# A helical minibinder against a Drosophila DUF4806 domain-containing protein

Target sequence: MVALRSEIGSIKAKVCGEIRKPKVVLPCPPLTTIEELDHFEHSLQEESFFKNVIAELMMSGEKAFDKWIRSSWRSIVSDEVARQCSWRGTEEKKCIRGLRVTLAIRTGFKERFSLEDADFDRITQKFFQYAQDRV

Starting binder sequence: GREALEAEEDALLEEKDEPADHISPIDDEMEPVTAEFKAAYAAASKKDQKALKAEHRAKMKKFRKEQAPHVKERNKPRARLRKVWRKLKALQ

Backbone model:
């Protein structure tokens, strides 16, 4: 099932020759509410979906590791969602640190760039810290 | 053009990054203090819970005061960044 979906998405991109790559498992548009993020997080408990999300994120051609991390987050969450989240969480903000979406992006990052977890964590933390400025 | 705007974005994000790096260690200090508070609050009587909450708020206020000059510095490039982001969006 997972391999068939991934193969179909790849074939569509090649045959159409489109400037923009269609999203297969990534949300389109990026998630707009915390409730949508919770549903996406639940879906990520399925290992096949989790691996498909990583594979789709890794299709990015972005070469700069920090821009890759920010672009990956932007492909999944809107700025409205991001401003309601923080790395450690608060009474009012959802904790990102322990989410499977965070693990998925980190996994792709480490496979692509051979950099440390701390480099990923620092850029991700700042992405969420700066979200209010982007809204 | 686009490349110039992206270079300006990069420079402004670096301007935010320096003070943000001073904020993070204070957040790290606050985390175990908050964890200790939550445990004590959950174990306490209703009478003691009010006092624990007030004490915790005072500790958080001191941490926030220590962070405040760094937060101010982190926010300085906000207006310029918003202009850059607006211009980049118009090029999409």
């Amino acid at each position: 099932m997972v391999a068939l979906r991934s193969e179909i998405g790849s074939i569509k991109a090649k045959v159409c020759g489109e400037i923009r790559k269609p999203k297969v498992v990534l949300p389109c548009p990026p998630l707009t509410t915390i409730e949508e993020l919770d549903h996406f997080e639940h879906s990520l408990q399925e290992e096949s979906f989790f691996k498909n999300v990583i594979a789709e994120l890794m299709m990015s051609g972005e070469k700069a590791f920090d821009k890759w991390i920010r672009s990956s987050w932007r492909s999944i969450v809107s700025d409205e969602v991001a401003r309601q989240c923080s790395w450690r969480g608060t009474e009012e903000k959802k904790c990102i640190r322990g989410l499977r979406v965070t693990l998925a992006i980190r996994t792709g990052f480490k496979e692509r760039f051979s950099l440390e977890d701390a480099d990923f964590d620092r850029i991700t933390q700042k992405f969420f810290q700066y979200a209010q400025d982007r809204v | 053009g686009r490349e110039a705007l992206e270079a300006e974005e990069d420079a402004l994000l670096e301007e935010k990054d320096e003070p943000a790096d001073h904020i993070s260690p204070i957040d790290d200090e606050m985390e175990p203090v908050t964890a200790e508070f939550k445990a004590a609050y959950a174990a306490a009587s209703k009478k003691d819970q009010k006092a624990l909450k007030a004490e915790h708020r005072a500790k958080m206020k001191k941490f926030r005061k220590e962070q405040a000059p760094h937060v101010k510095e982190r926010n300085k490039p906000r207006a310029r960044l918003r202009k850059v982001w607006r211009k980049l969006k118009a090029l999409q």

The target is a Drosophila DUF4806 domain-containing protein, or possibly one domain of it. The site is largely basic: target helices present Lys67, Arg70, Arg122 and Lys126 alongside Gln125, Gln129, Tyr130, Asp133 and Arg134, while loops contribute Arg88 and Arg97.

The 92-residue binder lays an acidic face of helix 1 across this surface, from its Asp10 at target Lys67 to its Glu31 at target Arg88 and Arg97. Binder helix 2 meets target Gln129, Asp133 and Arg134.

All structures and outcomes here are computed predictions, with no binding measurements behind them. Each variant makes one change to the incumbent, the best design so far.

## Helix 2 beside target Gln129

R74E reverses the charge of binder Arg74, which hydrogen bonds to target Gln129. The variant is a better predicted binder and becomes the incumbent. Glu74 keeps that bond and adds one to target Tyr130, which gives up its bond to binder Asp17. Elsewhere, binder Asp10 picks up target Arg70, and binder Ser24 picks up target Arg88. A carboxylate probably suits these hydrogen bond donors, and the basic surroundings, better than arginine does.

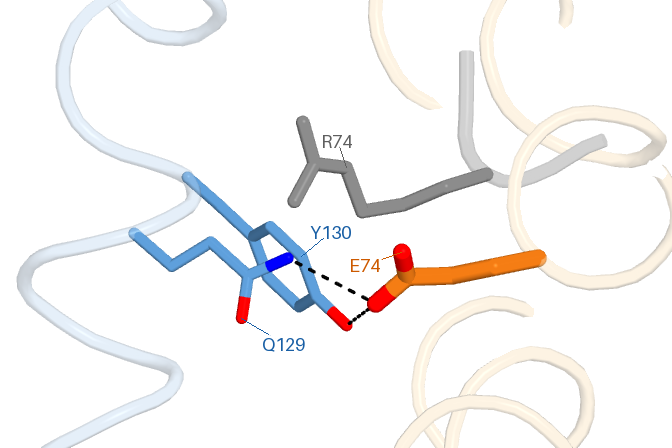
R74E beside target Gln129 and Tyr130, with the old side chain in gray, the new one in orange and target residues in blue. In every panel, a dashed line is a polar contact in that particular model; only those that persist from model to model count as bonds in the text.

## Helix 1 along target Lys126, Arg88 and Tyr130

Binder Asp21 forms a salt bridge with target Lys126, and D21W puts a large aromatic ring in its place. This is a far poorer predicted binder. The complex has no reliable modelled arrangement, so there are no new contacts to interpret. The indole may simply be too bulky and hydrophobic for this charged spot.

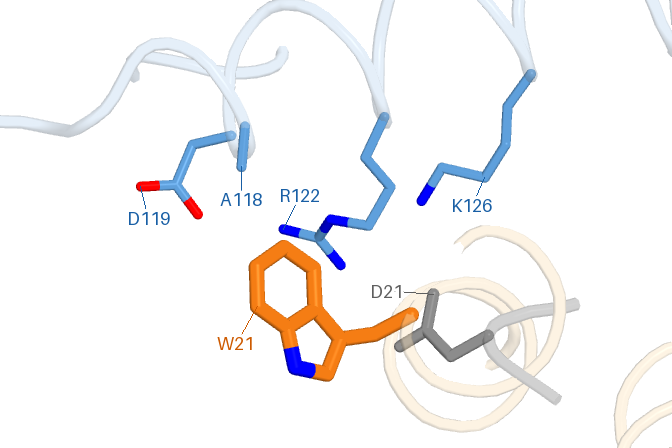
D21W with target Ala118, Asp119, Arg122 and Lys126.

D27N swaps acid for amide at binder Asp27, which lies against target Arg88 and pairs with its charge. The result is a poorer predicted binder. Asn27 only grazes the arginine, and binder Ser24 loses its hydrogen bonds to target Arg88 and Gln125. Since the side chain hardly changes shape, it is likely the charge that holds this loop residue against the helix.

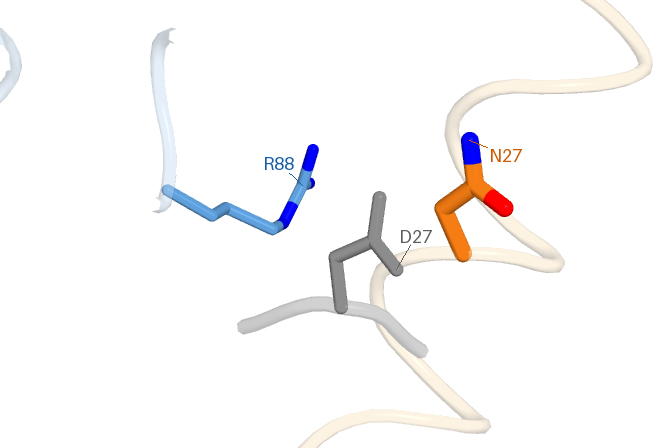
D27N next to target Arg88.

Binder Lys16 rests on target Tyr130, and K16N makes it a shorter, neutral amide. The variant comes out a poorer predicted binder. Asn16 stays on the ring and even hydrogen bonds to target Lys126 and Tyr130. Other contacts shift: binder Asp17 gains a salt bridge to target Arg122, while binder Asp21 loses its bridge to target Lys126 and helix 2 sheds some contact with target Asp133 and Arg134. The new bonds may not repay the cost of taking an amide out of water.

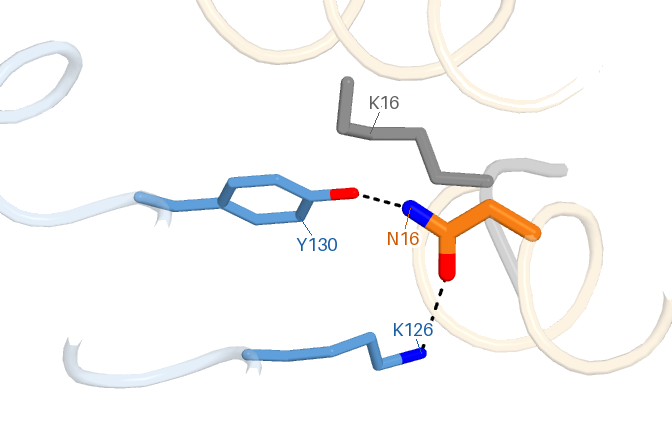
K16N with target Lys126 and Tyr130.

K16A cuts the same lysine, lying on target Tyr130, back to a methyl group. That gives a better predicted binder, and the change is carried forward with R74E. Ala16 makes only glancing contact with target Lys126 and Tyr130, but binder Glu74 and Arg78 now settle against the tyrosine. As with asparagine, target Lys126 loses binder Asp21 and gains a backbone hydrogen bond with binder Leu13, so that exchange cannot explain the difference. A small nonpolar residue plausibly lets helix 2 close in on the ring.

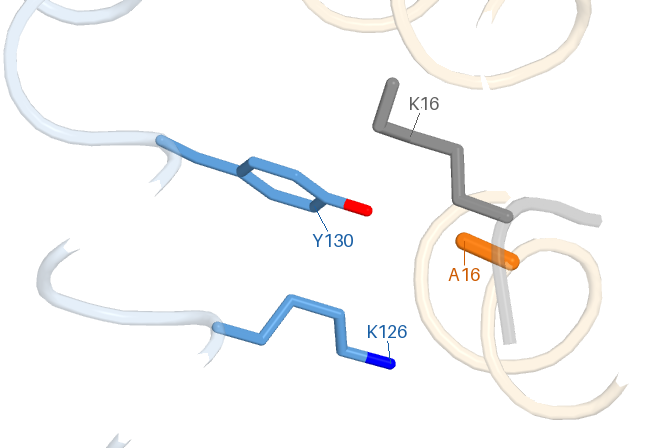
K16A with target Lys126 and Tyr130.

## Helix 2 opposite target Asp133

R78D places a short acid at binder Arg78, which forms a salt bridge with target Asp133, leans on Tyr130 and hydrogen bonds to the backbone of Gln129. It is a much poorer predicted binder, and it can no longer be placed on the target with confidence. The likely trouble is that aspartate lacks the reach for those contacts and would face a like charge. Even a mostly basic site has acidic patches.

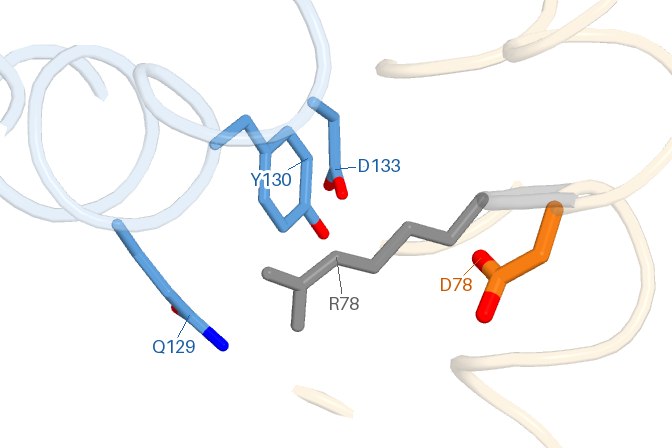
R78D, overlaid on the incumbent's pose, with target Gln129, Tyr130 and Asp133.

## The contact face of helix 1

Binder Ala20 has no consistent contact with the target in the incumbent, and A20F gives it a phenyl ring. A better predicted binder results, so A20F joins R74E and K16A. Phe20 lies against target Arg122, Gln125 and Lys126, although binder Leu81 comes off target Tyr130 and binder Lys89 loses a bond to the backbone of target Val135. Long polar side chains have hydrocarbon stems, and these probably offer the ring a surface that alanine cannot reach.

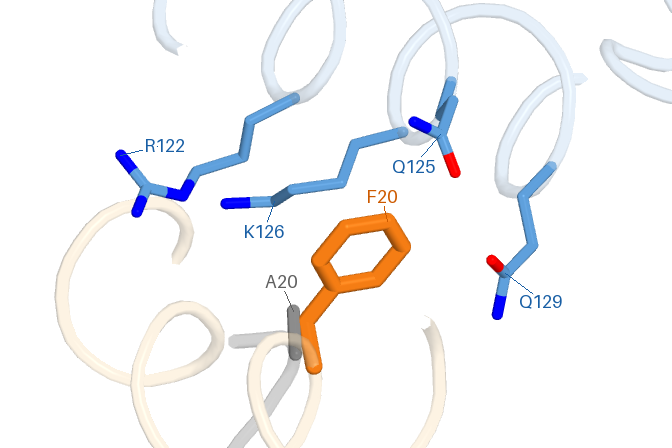
A20F among target Arg122, Gln125, Lys126 and Gln129.

D27E adds a methylene to binder Asp27, the acid paired with target Arg88. Predicted binding is essentially unchanged, and the incumbent stays. Glu27 makes the same packing contact and salt bridge. Taken with D27N, this suggests that charge matters more here than length.

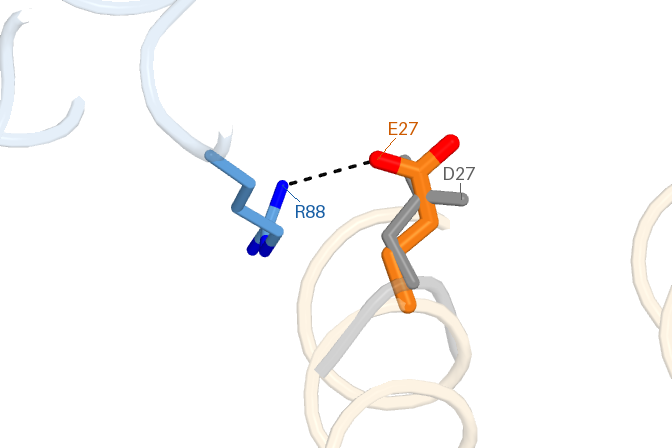
D27E next to target Arg88.

Binder Leu13 sits against target Arg70 and Tyr130, with a backbone hydrogen bond to target Lys126. L13M, which makes the side chain unbranched, is neither a better nor a poorer predicted binder and is not kept. Met13 preserves those contacts and also presses on target Lys126, with some extra packing elsewhere. Either hydrophobic residue seems to cover this patch adequately.

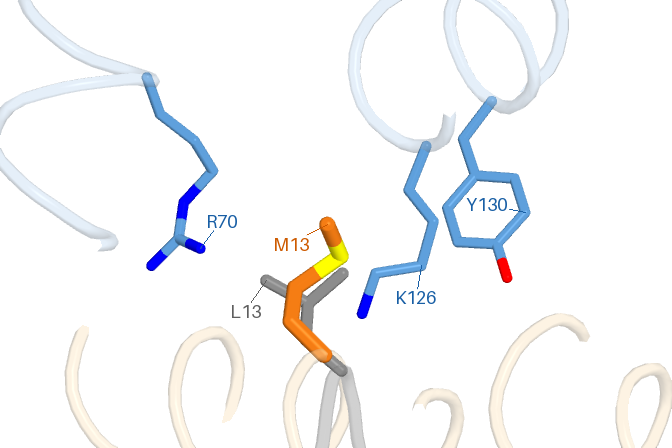
L13M with target Arg70, Lys126 and Tyr130.

D10E lengthens binder Asp10, which forms salt bridges with target Lys67 and Arg70 while sitting near the like charge of target Asp66. As a predicted binder the variant is about level with the incumbent, so aspartate remains. Glu10 keeps target Arg70, loses Lys67 and is still close to Asp66. The exact pairing at this end appears to matter little.

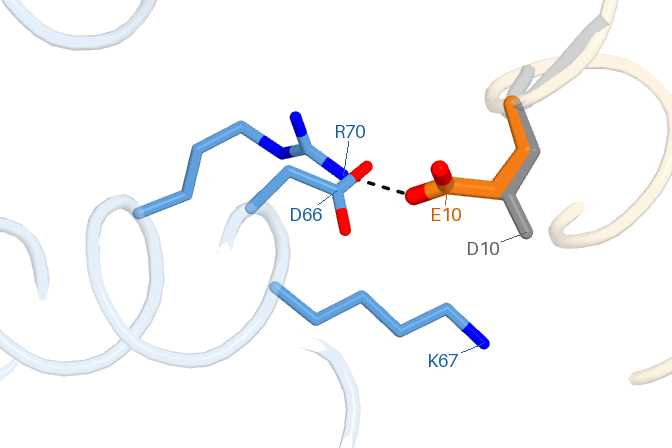
D10E near target Asp66, Lys67 and Arg70.

In the incumbent, binder Asp17 is the salt bridge partner of target Lys126, and D17P replaces it with proline. The change makes a far poorer predicted binder. Pro17 scarcely reaches the lysine, and binder Phe20 loses it too. Binder Asp21 and Ser24 also lose bonds to target Arg122 and Arg88 respectively, and new contacts from binder Ala16 and Glu18 evidently do not compensate. Proline has no backbone NH to donate, so it probably distorts helix 1 as well as removing a charge.

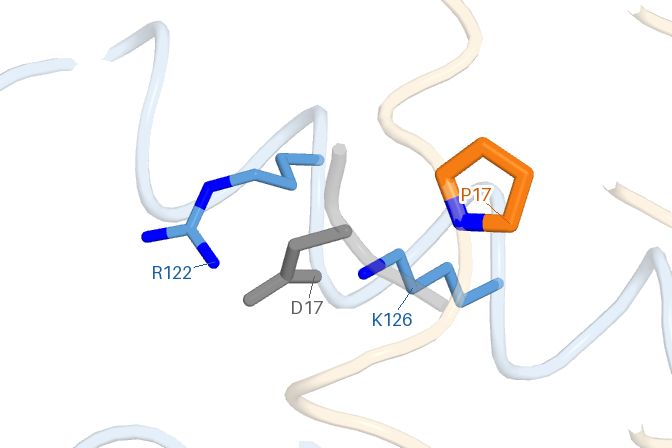
D17P with target Arg122 and Lys126.

## Helix 2 away from the site

F63L trims binder Phe63, which has no persistent partner on the target. The variant is a comparable predicted binder and is set aside. Leu63 does not engage the target either, and the modelled fold presumably accepts the smaller hydrophobic residue.

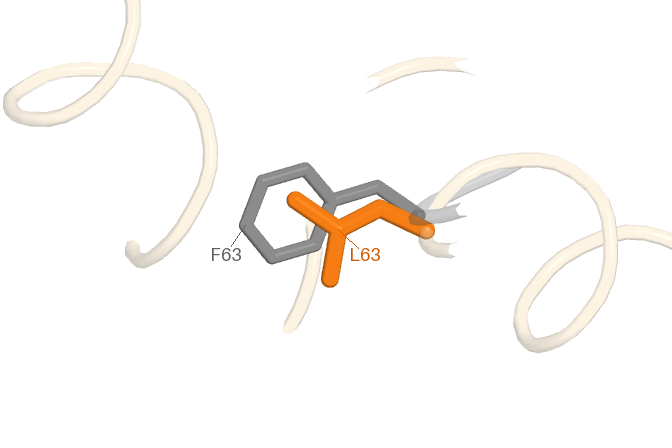
F63L, with no target residue near enough to be drawn.

## Around target Tyr130 and Arg122

Binder Ala16 now rests on target Tyr130, and A16E introduces an acid there. This yields a poorer predicted binder. Glu16 touches the tyrosine and hydrogen bonds to it, but binder Glu74 no longer packs against the ring. The acids may compete for the same space and repel each other. As with K16N, a new hydrogen bond from this position does not mean a better design.

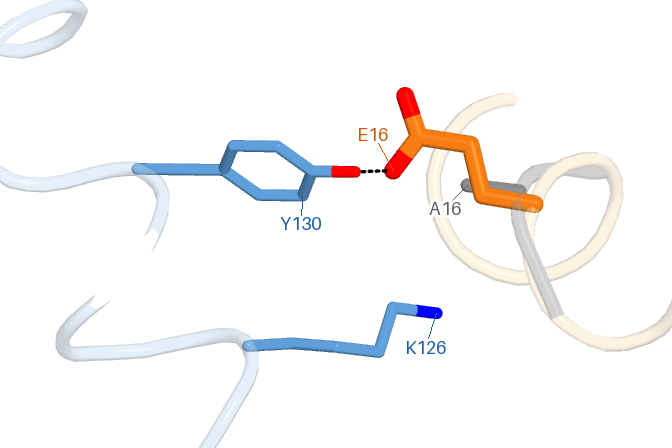
A16E with target Lys126 and Tyr130.

E74R restores the starting arginine in place of binder Glu74, which hydrogen bonds to target Gln129 and Tyr130 and lies against the latter. In this background it is a much poorer predicted binder. Binder Arg74 instead leans on target Gln129 and makes a backbone hydrogen bond with Tyr130, while binder Ser24 loses target Gln125. This agrees with R74E and suggests that the position needs a hydrogen bond acceptor in its side chain.

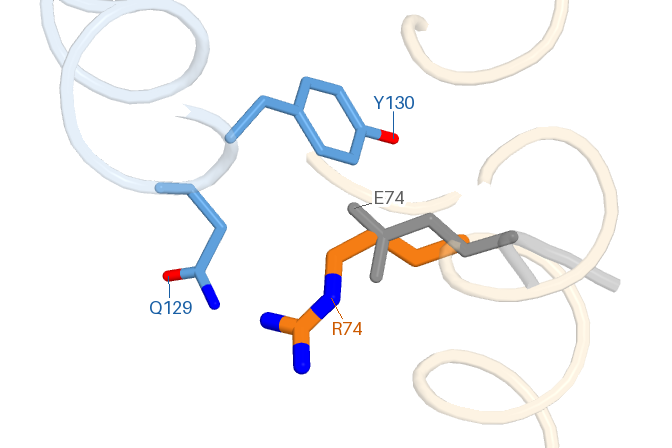
E74R beside target Gln129 and Tyr130.

Binder Asp21 now pairs with target Arg122, and D21E extends it by one carbon. Predicted binding hardly moves, leaving the incumbent in place. Glu21 only brushes the arginine, and binder Leu81 regains target Tyr130. The salt bridge thus looks dispensable, which points to the tryptophan itself, more than the lost pairing, as the problem in D21W.

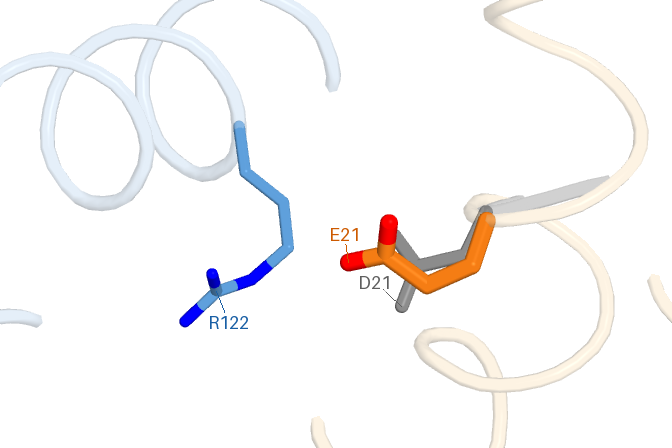
D21E next to target Arg122.

E74T puts a short, neutral side chain where binder Glu74 bonds to target Gln129 and Tyr130. The variant is a poorer predicted binder. Thr74 makes no lasting contact with the target, though binder Asp17 and Phe20 gain packing against target Arg122 and Gln129 respectively. Threonine is probably too short to reach, and it may cost less than arginine because it brings no positive charge to a basic site.

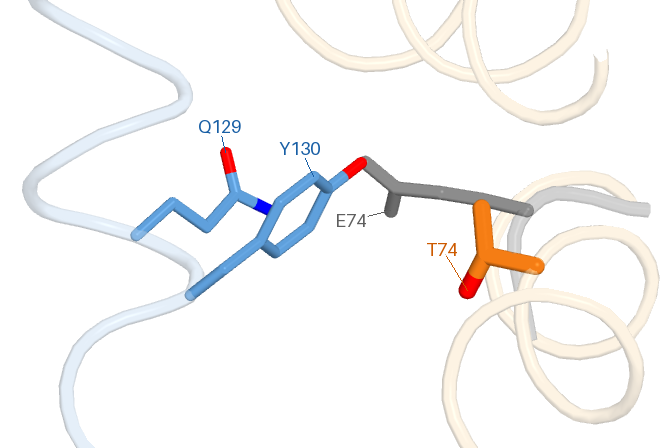
E74T with target Gln129 and Tyr130.

## The whole interface

The best design of the series is R74E+K16A+A20F. It is a far better predicted binder than the start, and its interface is modelled with confidence.

Final binder sequence: GREALEAEEDALLEEADEPFDHISPIDDEMEPVTAEFKAAYAAASKKDQKALKAEHRAKMKKFRKEQAPHVKEENKPRARLRKVWRKLKALQ

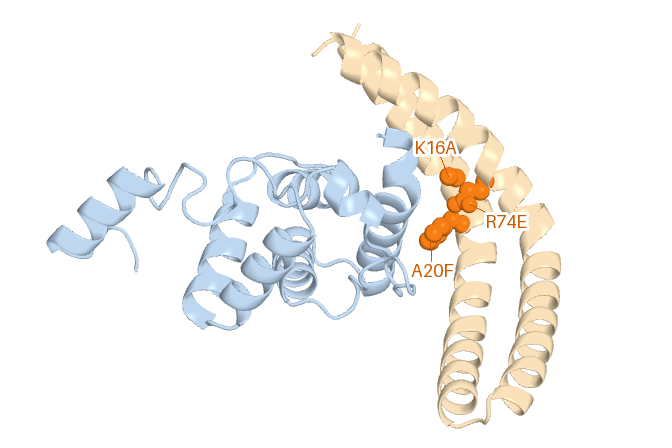
The final complex, with the target in pale blue, the binder in pale orange and the side chains that differ from the start as orange spheres.

The predictions favor an acidic stripe along binder helix 1: Asp10 for target Lys67 and Arg70, Asp17 for target Lys126, Asp21 for target Arg122, and Asp27, Asp28 and Glu31 for the target's Arg88 and Arg97, helped by binder Ser24. Either acid serves at binder positions 10, 21 and 27. Within the stripe, they favor phenylalanine at 20 and a small alanine at 16, and accept leucine or methionine at 13.

On binder helix 2, they favor glutamate at 74 to reach target Gln129 and Tyr130, and arginine at 78 opposite target Asp133. Binder Arg82, Trp85 and Lys89 complete the contact around target Asp133 and Arg134, though no variant tests them, nor binder positions 24, 28 and 31.

The changes predicted to hurt the binder are proline at 17, tryptophan at 21, a neutral amide at 27, an acid at 78, a basic or short side chain at 74, and larger polar residues at 16, even when they add hydrogen bonds.